The starting design was a 122-residue nanobody modelled against a pectinesterase inhibitor domain-containing protein from rosids, or possibly one domain of that protein. All structures and statements about binding here came from computed interfaces, and none had experimental support.

Target sequence: MATTVLKNATDNLNYIEGLIKQTPDPQQERALADCAELYIPVVKYVLPQAIEALSRGHYGFAKYNIADVGKQADNCEKGFSGSSAKSPLTDRNKLVRNLSDIVVAIINVLVKG

Starting nanobody: QVQLVESGGGSVQAGGSLRLSCAASGSISGIISMGWYRQAPGKQRELVAAIYSLGSISYADFVKGRFTISRDNAKNTVYLQMNSLKPEDTAVYYCKAFQSNFGSGFSAYDYWGQGTQVTVSS

This is the structural model for those sequences.
């Protein structure tokens, strides 16, 4: 499940990069660029480290990092607030958030069981 | 490859002003934003200001109108005019460029300068 979060975060980052190339709108450019800056560390560092931690039984560290991924997806979406155009990332951000919440819930069960 | 060279740091008294410069060189095509971060000893690096290629500007809340970011496209240089400086503004200030490089087929890249020290005496 954590590798599914990484795949979706990576897909989102690639999608954002394509949209940045296409947009003529300064407010959309800023919001998309800010989202890329949130997702880059998620893809390059946070999720790989959490996946490694899960494989080693370091569930507290993994849980903290995967919860942070959900927060970054929410922060990306919030960056489009007040824009006249709707976020092009709403469903993609929601999926990353929902998947990260599922992984955190699974970790909580493993720790208590 | 993008190289960033900061200048303009130094020591000033509280209430003073400094102007930071960051000149970008190298493969500067595709830079989406340039800006300034700062890091005080024992603290995390934090955004100060950014300017985006299509003209949008972002400021951190603590700036409160005291700093102004600007850009000279002919020189590939961004500036941070820092007025009404306070001792809590003491930090190393880093220039950052965020680049989308479609030739790589992957994510955009962050480039950082070496930093310039700003010290504000009470």
């Amino acid at each position: 499940m954590a590798t599914t979060v990484l795949k979706n975060a990576t897909d989102n980052l690639n999608y954002i990069e394509g949209l940045i190339k296409q947009t003529p709108d300064p407010q959309q450019e800023r919001a998309l660029a800010d989202c890329a800056e949130l997702y880059i560390p998620v893809v390059k560092y946070v999720l790989p480290q959490a996946i490694e931690a899960l494989s080693r039984g370091h569930y507290g560290f993994a849980k903290y990092n995967i919860a942070d991924v959900g927060k970054q997806a929410d922060n990306c979406e919030k960056g489009f607030s007040g824009s006249s155009a709707k976020s092009p990332l709403t469903d993609r951000n929601k999926l990353v958030r929902n998947l990260s919440d599922i992984v955190v819930a699974i970790i909580n069960v493993l720790v208590k069981g | 490859q993008v190289q960033l060279v900061e200048s303009g740091g130094g020591s000033v008294q509280a209430g003073g002003s400094l102007r930071l410069s960051c000149a970008a060189s190298g493969s500067i095509s595709g830079i989406i934003s340039m800006g300034w971060y700062r890091q005080a000893p024992g603290k995390q690096r934090e955004l100060v200001a950014a300017i985006y290629s299509l003209g949008s500007i972002s400021y951190a809340d603590f700036v409160k109108g005291r700093f102004t970011i600007s850009r000279d496209n002919a020189k590939n240089t961004v500036y941070l005019q820092m007025n009404s400086l306070k001792p809590e503004d003491t930090a190393v200030y880093y220039c950052k460029a965020f680049q989308s490089n479609f030739g790589s087929g992957f994510s955009a890249y962050d480039y950082w300068g070496q930093g310039t020290q700003v010290t504000v005496s009470s």

Numbering ran sequentially along each chain, without an antibody scheme, and all substitutions were in the binder. The nanobody sat on a largely helical surface. In CDR2, Y52 lay against the target's R30 and A33 and hydrogen-bonded to its D34, while S53, L54 and S56 gathered around the target's P24, P26, E29 and R30. I32 in CDR1 touched the target's I20. In CDR3, F98 covered the target's A33, A36, E37 and I40, and F102 and A108 reached its E17. Both K96 and D110 lay near the target's E37, the lysine forming a salt bridge and the aspartate carrying the same charge as the glutamate.

The first step changed S to D at position 53 and F to Y at position 98, and the variant was predicted to bind far more weakly than the start. It could not be placed reliably on the target. S53 had hydrogen-bonded to the target's E29, so an aspartate there would have set one carboxylate against another. Repulsion was a plausible cause, although the added hydroxyl at 98 could not be judged separately.

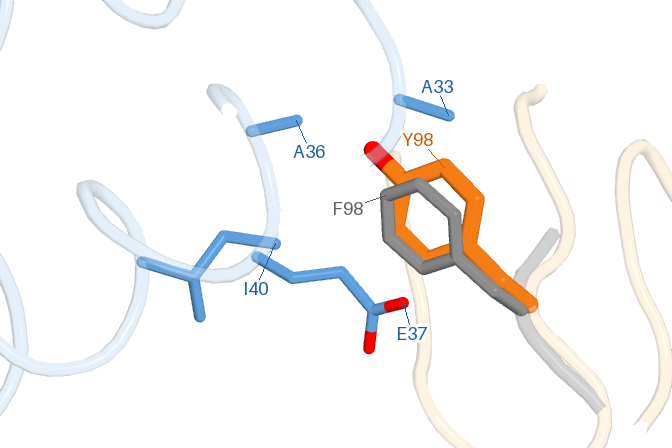
F to Y at position 98, with the variant laid onto the earlier pose near the target's A33, A36, E37 and I40; the old side chain is gray, the new one orange and the target's residues blue. Here and below, any dashes link polar atoms that lie close in one sampled model; the text counts only contacts that most of the models share.

Changing S to V at position 100 and F to Y at position 106 gave a much lower predicted affinity. Both original residues had only grazed the target. V100 now rested against the target's E17 and I40, while Y106 met its L13 and E17, hydrogen-bonded to N14 and made a backbone bond to K44. These added contacts did not explain the decline.

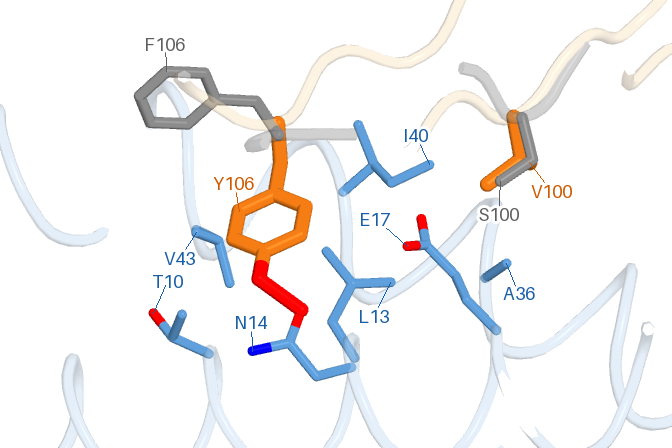
F to Y at position 106 and S to V at position 100 near the target's L13, N14, E17 and I40, with the old binder laid onto the new pose.

L to T at position 54, with S to W at position 107, was computed to be strongly unfavorable and left the pose uncertain. L54 had nestled against the target's P24, P26 and E29, and a shorter, more polar threonine may have covered the proline rings poorly. The tryptophan also added considerable bulk where serine had just brushed the target's E17 and K44.

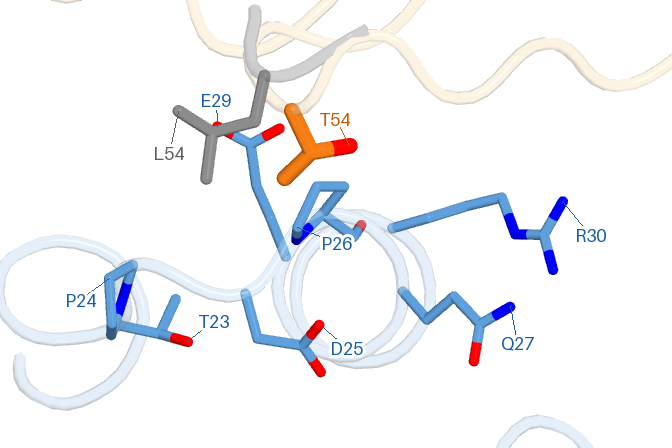
L to T at position 54 near the target's P24, P26 and E29, with the variant laid onto the earlier pose.

The next step changed I to Q at position 32 and D to L at position 110. This variant was predicted to bind more tightly and became the running best. Q32 touched the target's I20, as isoleucine had. L110 removed the like charge beside the target's E37 and settled against E37, I40 and P41. Trading repulsion for nonpolar contact was the likelier source of the gain, though the substitutions were not separated. Elsewhere, S33 gained a hydrogen bond to the target's E37, Y52 closed on its D34 and F98 reached its I20, while S53 lost a backbone bond to E29 and S56 drew away from R30.

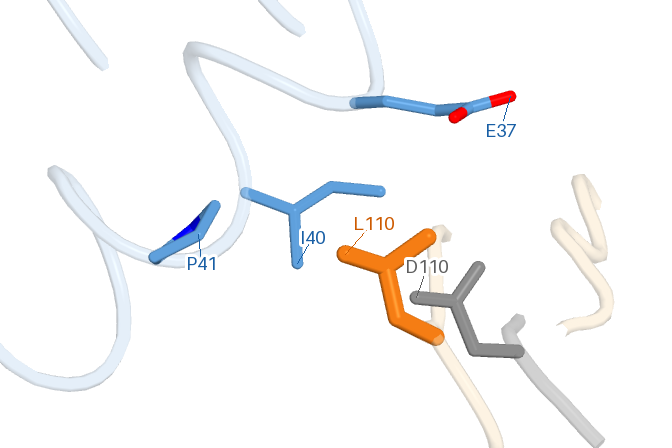
D to L at position 110 beside the target's E37, I40 and P41.

With Q32 and L110 carried forward, S to V at position 100 and F to R at position 102 proved far inferior by the score. In the running best, S100 hydrogen-bonded to the target's E17, which a valine side chain could not do. F102 had lain across the target's E17 and K21, whereas arginine only skimmed K21, perhaps deterred by its positive charge. A108 also lost touch with the target's L13, and L110 with its P41.

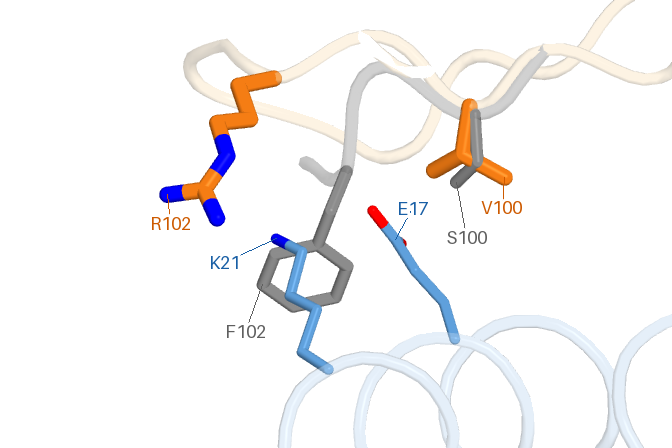
F to R at position 102 and S to V at position 100 near the target's E17 and K21, with the old binder laid onto the new pose.

Predicted affinity fell sharply with F to S at position 102 and L to Y at position 110. No dependable pose emerged. Serine removed the ring that had covered the target's E17 and K21, and tyrosine may have been too large for the leucine's place beside its I40 and P41. Either change could have been responsible.

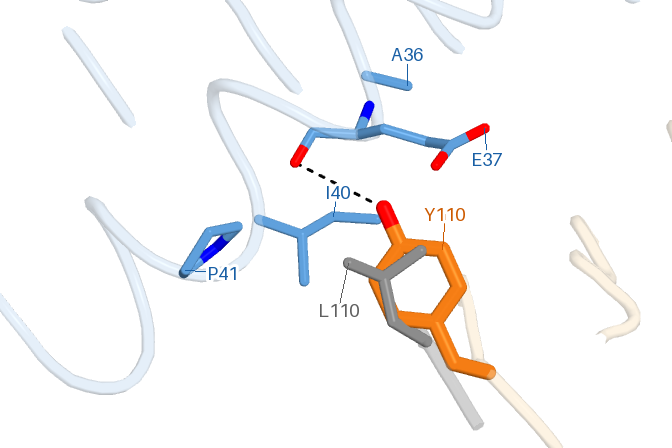
L to Y at position 110 near the target's E37, I40 and P41.

A variant with S to N at position 107 and L to D at position 110 was predicted to bind much more weakly, and its placement was unresolved. Aspartate brought back the negative charge near the target's E37 and gave up the leucine's nonpolar surface. Asparagine may also have disturbed the hydrogen bond that S107 made to the target's E17 in the running best.

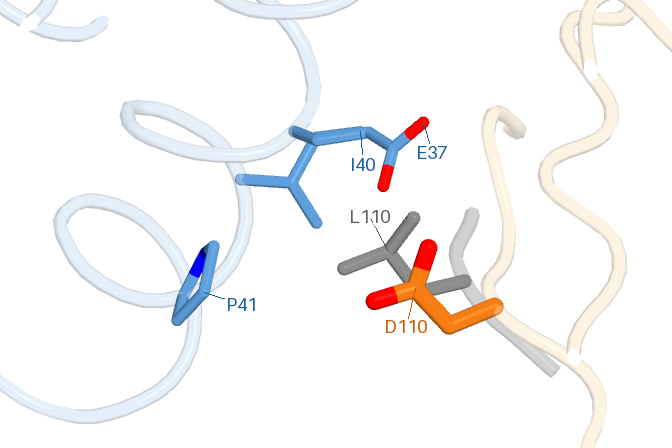
L to D at position 110 near the target's E37, I40 and P41.

S to T at position 107 and A to L at position 108 were together computed to be highly unfavorable. Threonine kept the bond to the target's E17. Leucine touched the target's L13, E17 and I40, as alanine had, but lost the backbone bond to K44. S100 and F102 both let go of E17, despite new contacts from S56 to the target's R30 and from F106 to its L13. The extra bulk may have nudged CDR3 out of position.

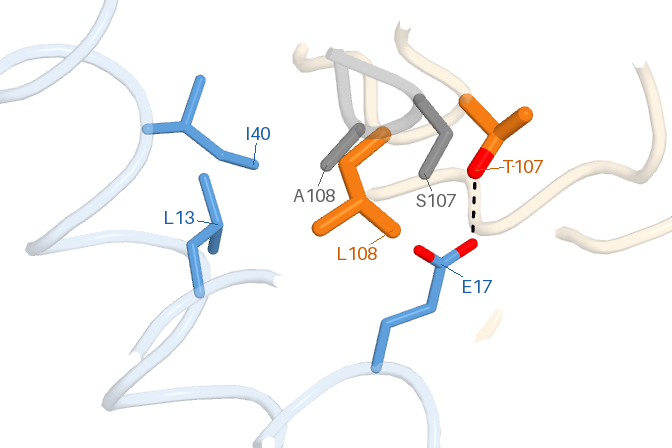
A to L at position 108 and S to T at position 107 near the target's L13, E17 and I40.

The step that changed S to F at position 33 and L to D at position 54 was far inferior by the score. The nanobody took a different pose, with F33 against the target's Q49 and F61 and D54 grazing its G60 and F61. The original site was probably disfavored because phenylalanine could not replace the serine's hydrogen bond to the target's E37, because aspartate suited the prolines and E29 poorly, or both.

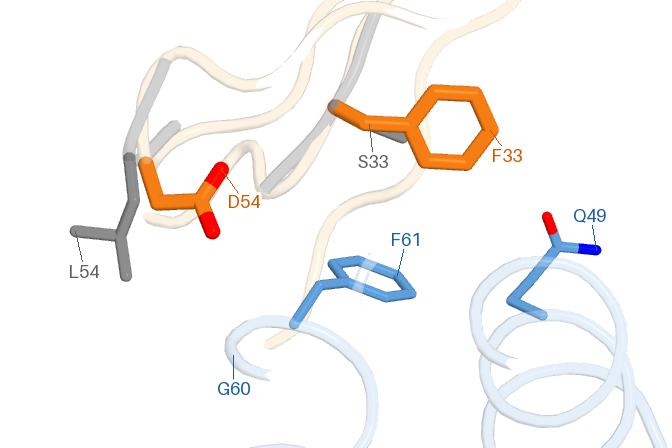
L to D at position 54 and S to F at position 33 near the target's Q49, G60 and F61, with the old binder laid onto the new pose.

G to R at position 103 and F to S at position 106 left predicted affinity about the same, and the running best stood. G103 had been at the fringe of the target's N14, and arginine found no lasting partner. F106 had touched the target's V43, while serine just brushed its E17. This stretch of CDR3 seemed to contribute little.

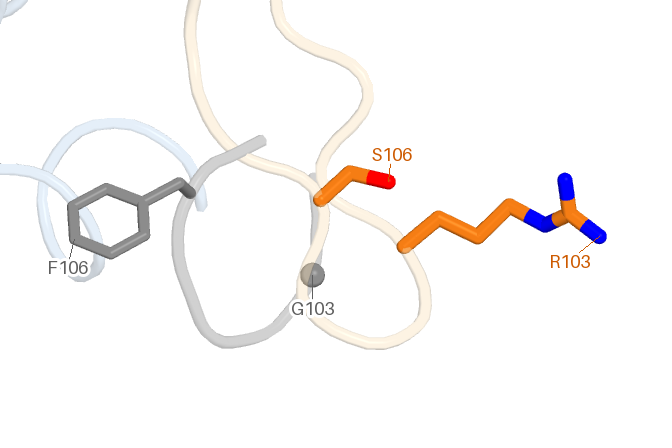
F to S at position 106 and G to R at position 103, with the old binder laid onto the new pose and no target residue close enough to draw.

Y to W at position 52, paired with L to F at position 110, lowered predicted affinity greatly and yielded no trustworthy pose. Y52 had fitted against the target's R30, A33 and D34 and hydrogen-bonded to D34. Tryptophan was larger and lacked its hydroxyl. Phenylalanine, like tyrosine before it, may have crowded position 110, but neither ring was tried alone.

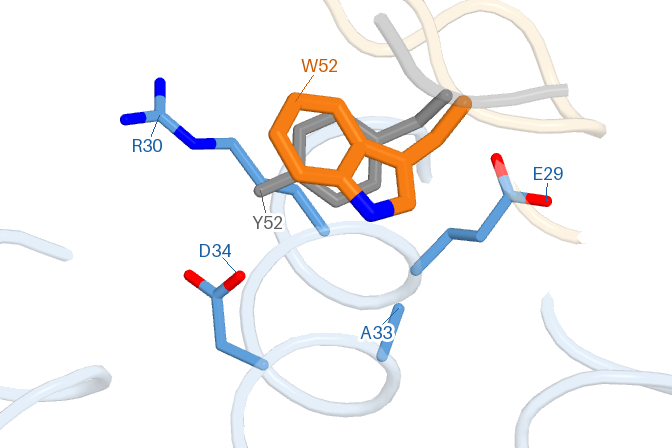
Y to W at position 52 near the target's E29, R30, A33 and D34.

With S to H at position 56 and S to V at position 107, the nanobody was predicted to bind far more weakly. Histidine touched the target's P26 and R30 but lost the serine's hydrogen bond to the P26 backbone. Valine lay against the target's K44 and gave up the bond to its E17. N101 gained a backbone bond to E17, while Y52 and A108 lost some packing. The two serine hydroxyls seemed more useful than the added bulk.

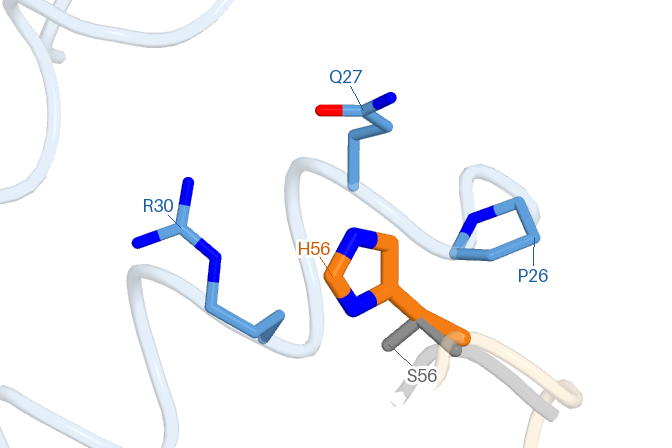
S to H at position 56 near the target's P26, Q27 and R30.

Substituting S to K at position 100 and A to Q at position 108 was computed to be very unfavorable. The variant had no well-defined pose. Lysine might in principle have paired with the target's E17, but it was much longer than the serine bonded there. Glutamine put a long polar group where alanine had tucked against the target's L13 and I40.

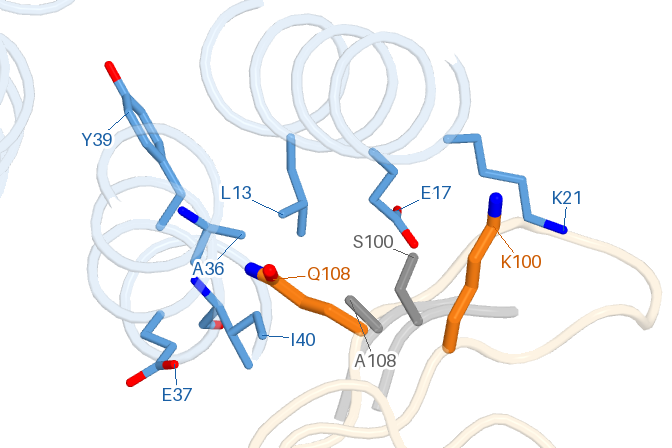
A to Q at position 108 and S to K at position 100 near the target's L13, E17 and I40, with the variant laid onto the earlier pose.

Predicted affinity was much lower after S to Q at position 33 and L to V at position 54, and the complex could not be modelled with confidence. Glutamine may have overshot the serine's hydrogen bond to the target's E37. Valine kept position 54 nonpolar but shortened its reach toward the target's P24 and P26, suggesting that length could matter there too.

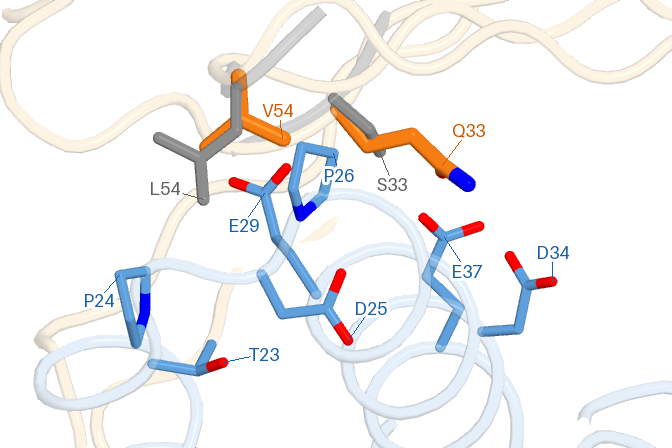
L to V at position 54 and S to Q at position 33 near the target's P24, P26, E29 and E37, with the variant laid onto the earlier pose.

G to I at position 105 and A to I at position 108 made a design far inferior by the score. Where glycine had hardly met the target, I105 reached its T10 and L13 and made a backbone bond to K44. I108 kept the alanine's contacts. The evident loss was the bond from S107 to the target's E17, so the contacts explained little, though crowding within the loop was possible.

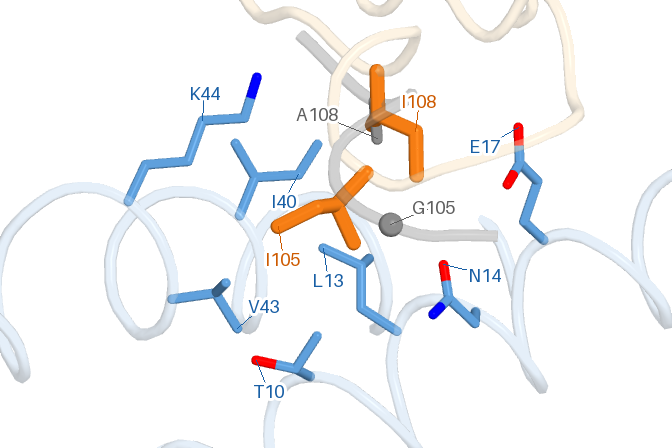
A to I at position 108 and G to I at position 105 near the target's T10, L13, E17, I40 and K44.

Another step changed S to R at position 53 and F to Y at position 98. Predicted affinity was higher, and this became the running best. Arginine turned the serine's hydrogen bond with the target's E29 into a salt bridge. Tyrosine kept the ring's contacts with the target's I20, A33, A36, E37 and I40 and added a hydrogen bond to E17. S56 regained the target's R30, while A108 eased off its E17. The same tyrosine had appeared in the first step, so the contrast pointed to the charge at 53, although the background also differed.

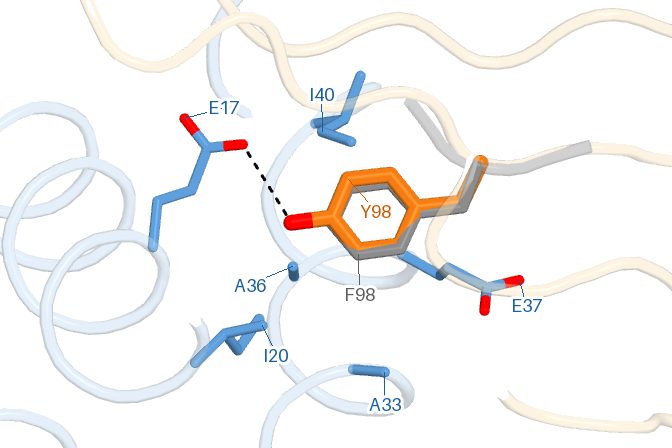
F to Y at position 98 among the target's E17, I20, A33, A36, E37 and I40.

On the design now carrying R53 and Y98, I to T at position 57 and L to E at position 110 were computed to be strongly unfavorable. The pose became uncertain. I57 had made no consistent contact with the target, so suspicion fell mainly on the glutamate, which again placed an acid beside the target's E37.

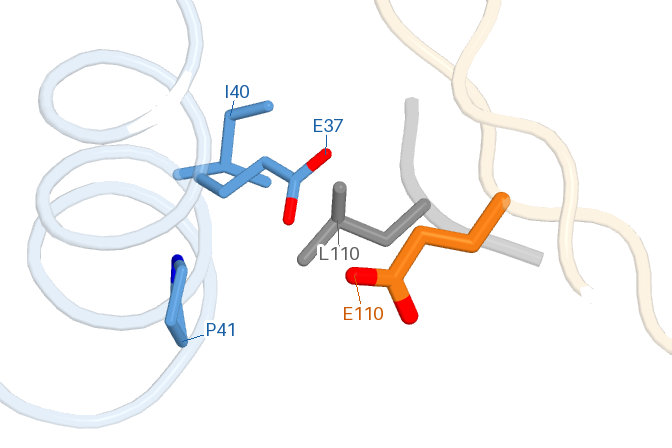
L to E at position 110 near the target's E37, I40 and P41.

R to P at position 53 and Y to P at position 109 gave a variant predicted to bind much more weakly, with no reliable placement. Proline at 53 removed the means to form a salt bridge with the target's E29. Y109 had only skirted the target's I40 and K44, but either proline could have distorted its loop by restricting the backbone.

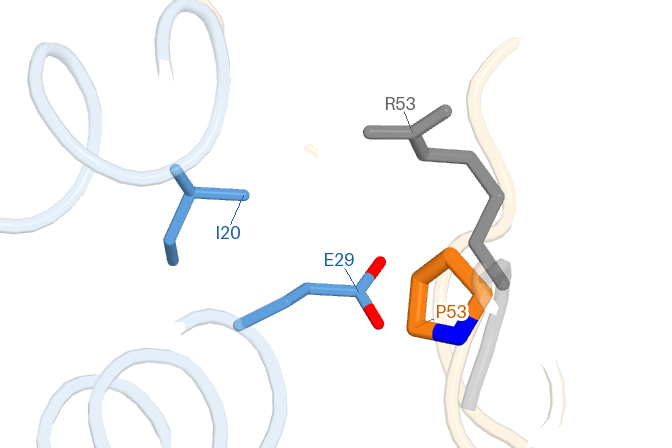
R to P at position 53 near the target's I20 and E29, with the variant laid onto the earlier pose.

Changing Q to I at position 32 and G to T at position 105 was superior by the score and gave a new running best. The restored isoleucine touched the target's E29 as well as I20, whereas glutamine had met only I20. Neither glycine nor threonine at 105 held a steady contact, and F102 slipped off the target's E17. Better nonpolar packing at 32 was a reasonable explanation, but an effect of T105 on loop shape remained possible.

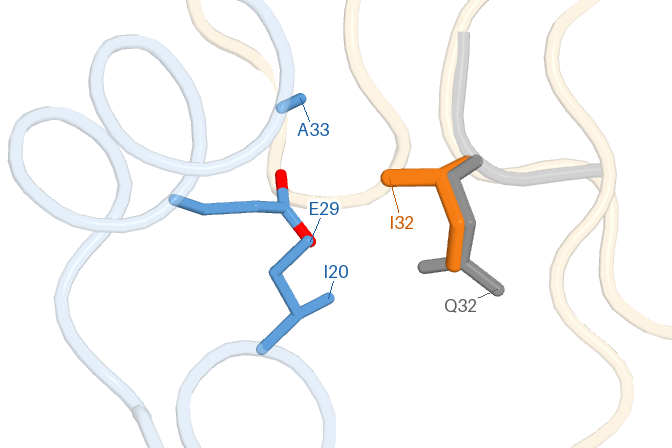
Q to I at position 32 near the target's I20, E29 and A33.

That design was the best overall, with a confidently modelled interface and a predicted affinity far higher than the start's. It retained S to R at position 53, F to Y at position 98, G to T at position 105 and D to L at position 110.

Final nanobody: QVQLVESGGGSVQAGGSLRLSCAASGSISGIISMGWYRQAPGKQRELVAAIYRLGSISYADFVKGRFTISRDNAKNTVYLQMNSLKPEDTAVYYCKAYQSNFGSTFSAYLYWGQGTQVTVSS

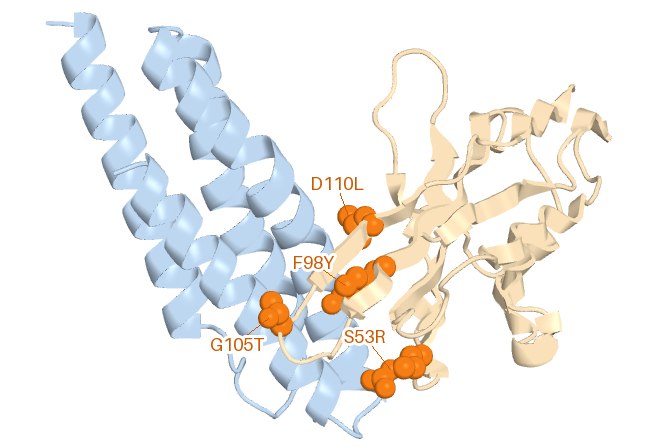
The whole final complex, with the target pale blue, the binder pale orange and the side chains that differ from the start as orange spheres.

Because substitutions came in pairs, preferences at single positions remained inferences. The predictions favored a binder that answered the target's acidic residues with positive charges or hydroxyls: R53 for its E29, K96 and S33 for its E37, Y52 for its D34, and Y98 and S100 for its E17. They also favored well-sized nonpolar cover, with the Y98 ring over the target's I20, A33, A36 and I40, L110 against its I40 and P41, L54 against its P24 and P26, and I32 and F102 beside its I20. Small residues suited positions 56, 107 and 108, with S56 bonding to the target's P26 backbone and A108 sitting against its L13 and I40. Positions 103 and 106 appeared more forgiving. The predictions argued against acids at 53, 54 or 110, aromatic rings at 110, shorter residues at 54, loss of the ring at 102, prolines at 53 or 109, and added bulk at 33, 52, 100, 107 or 108, even where a larger side chain made more contact.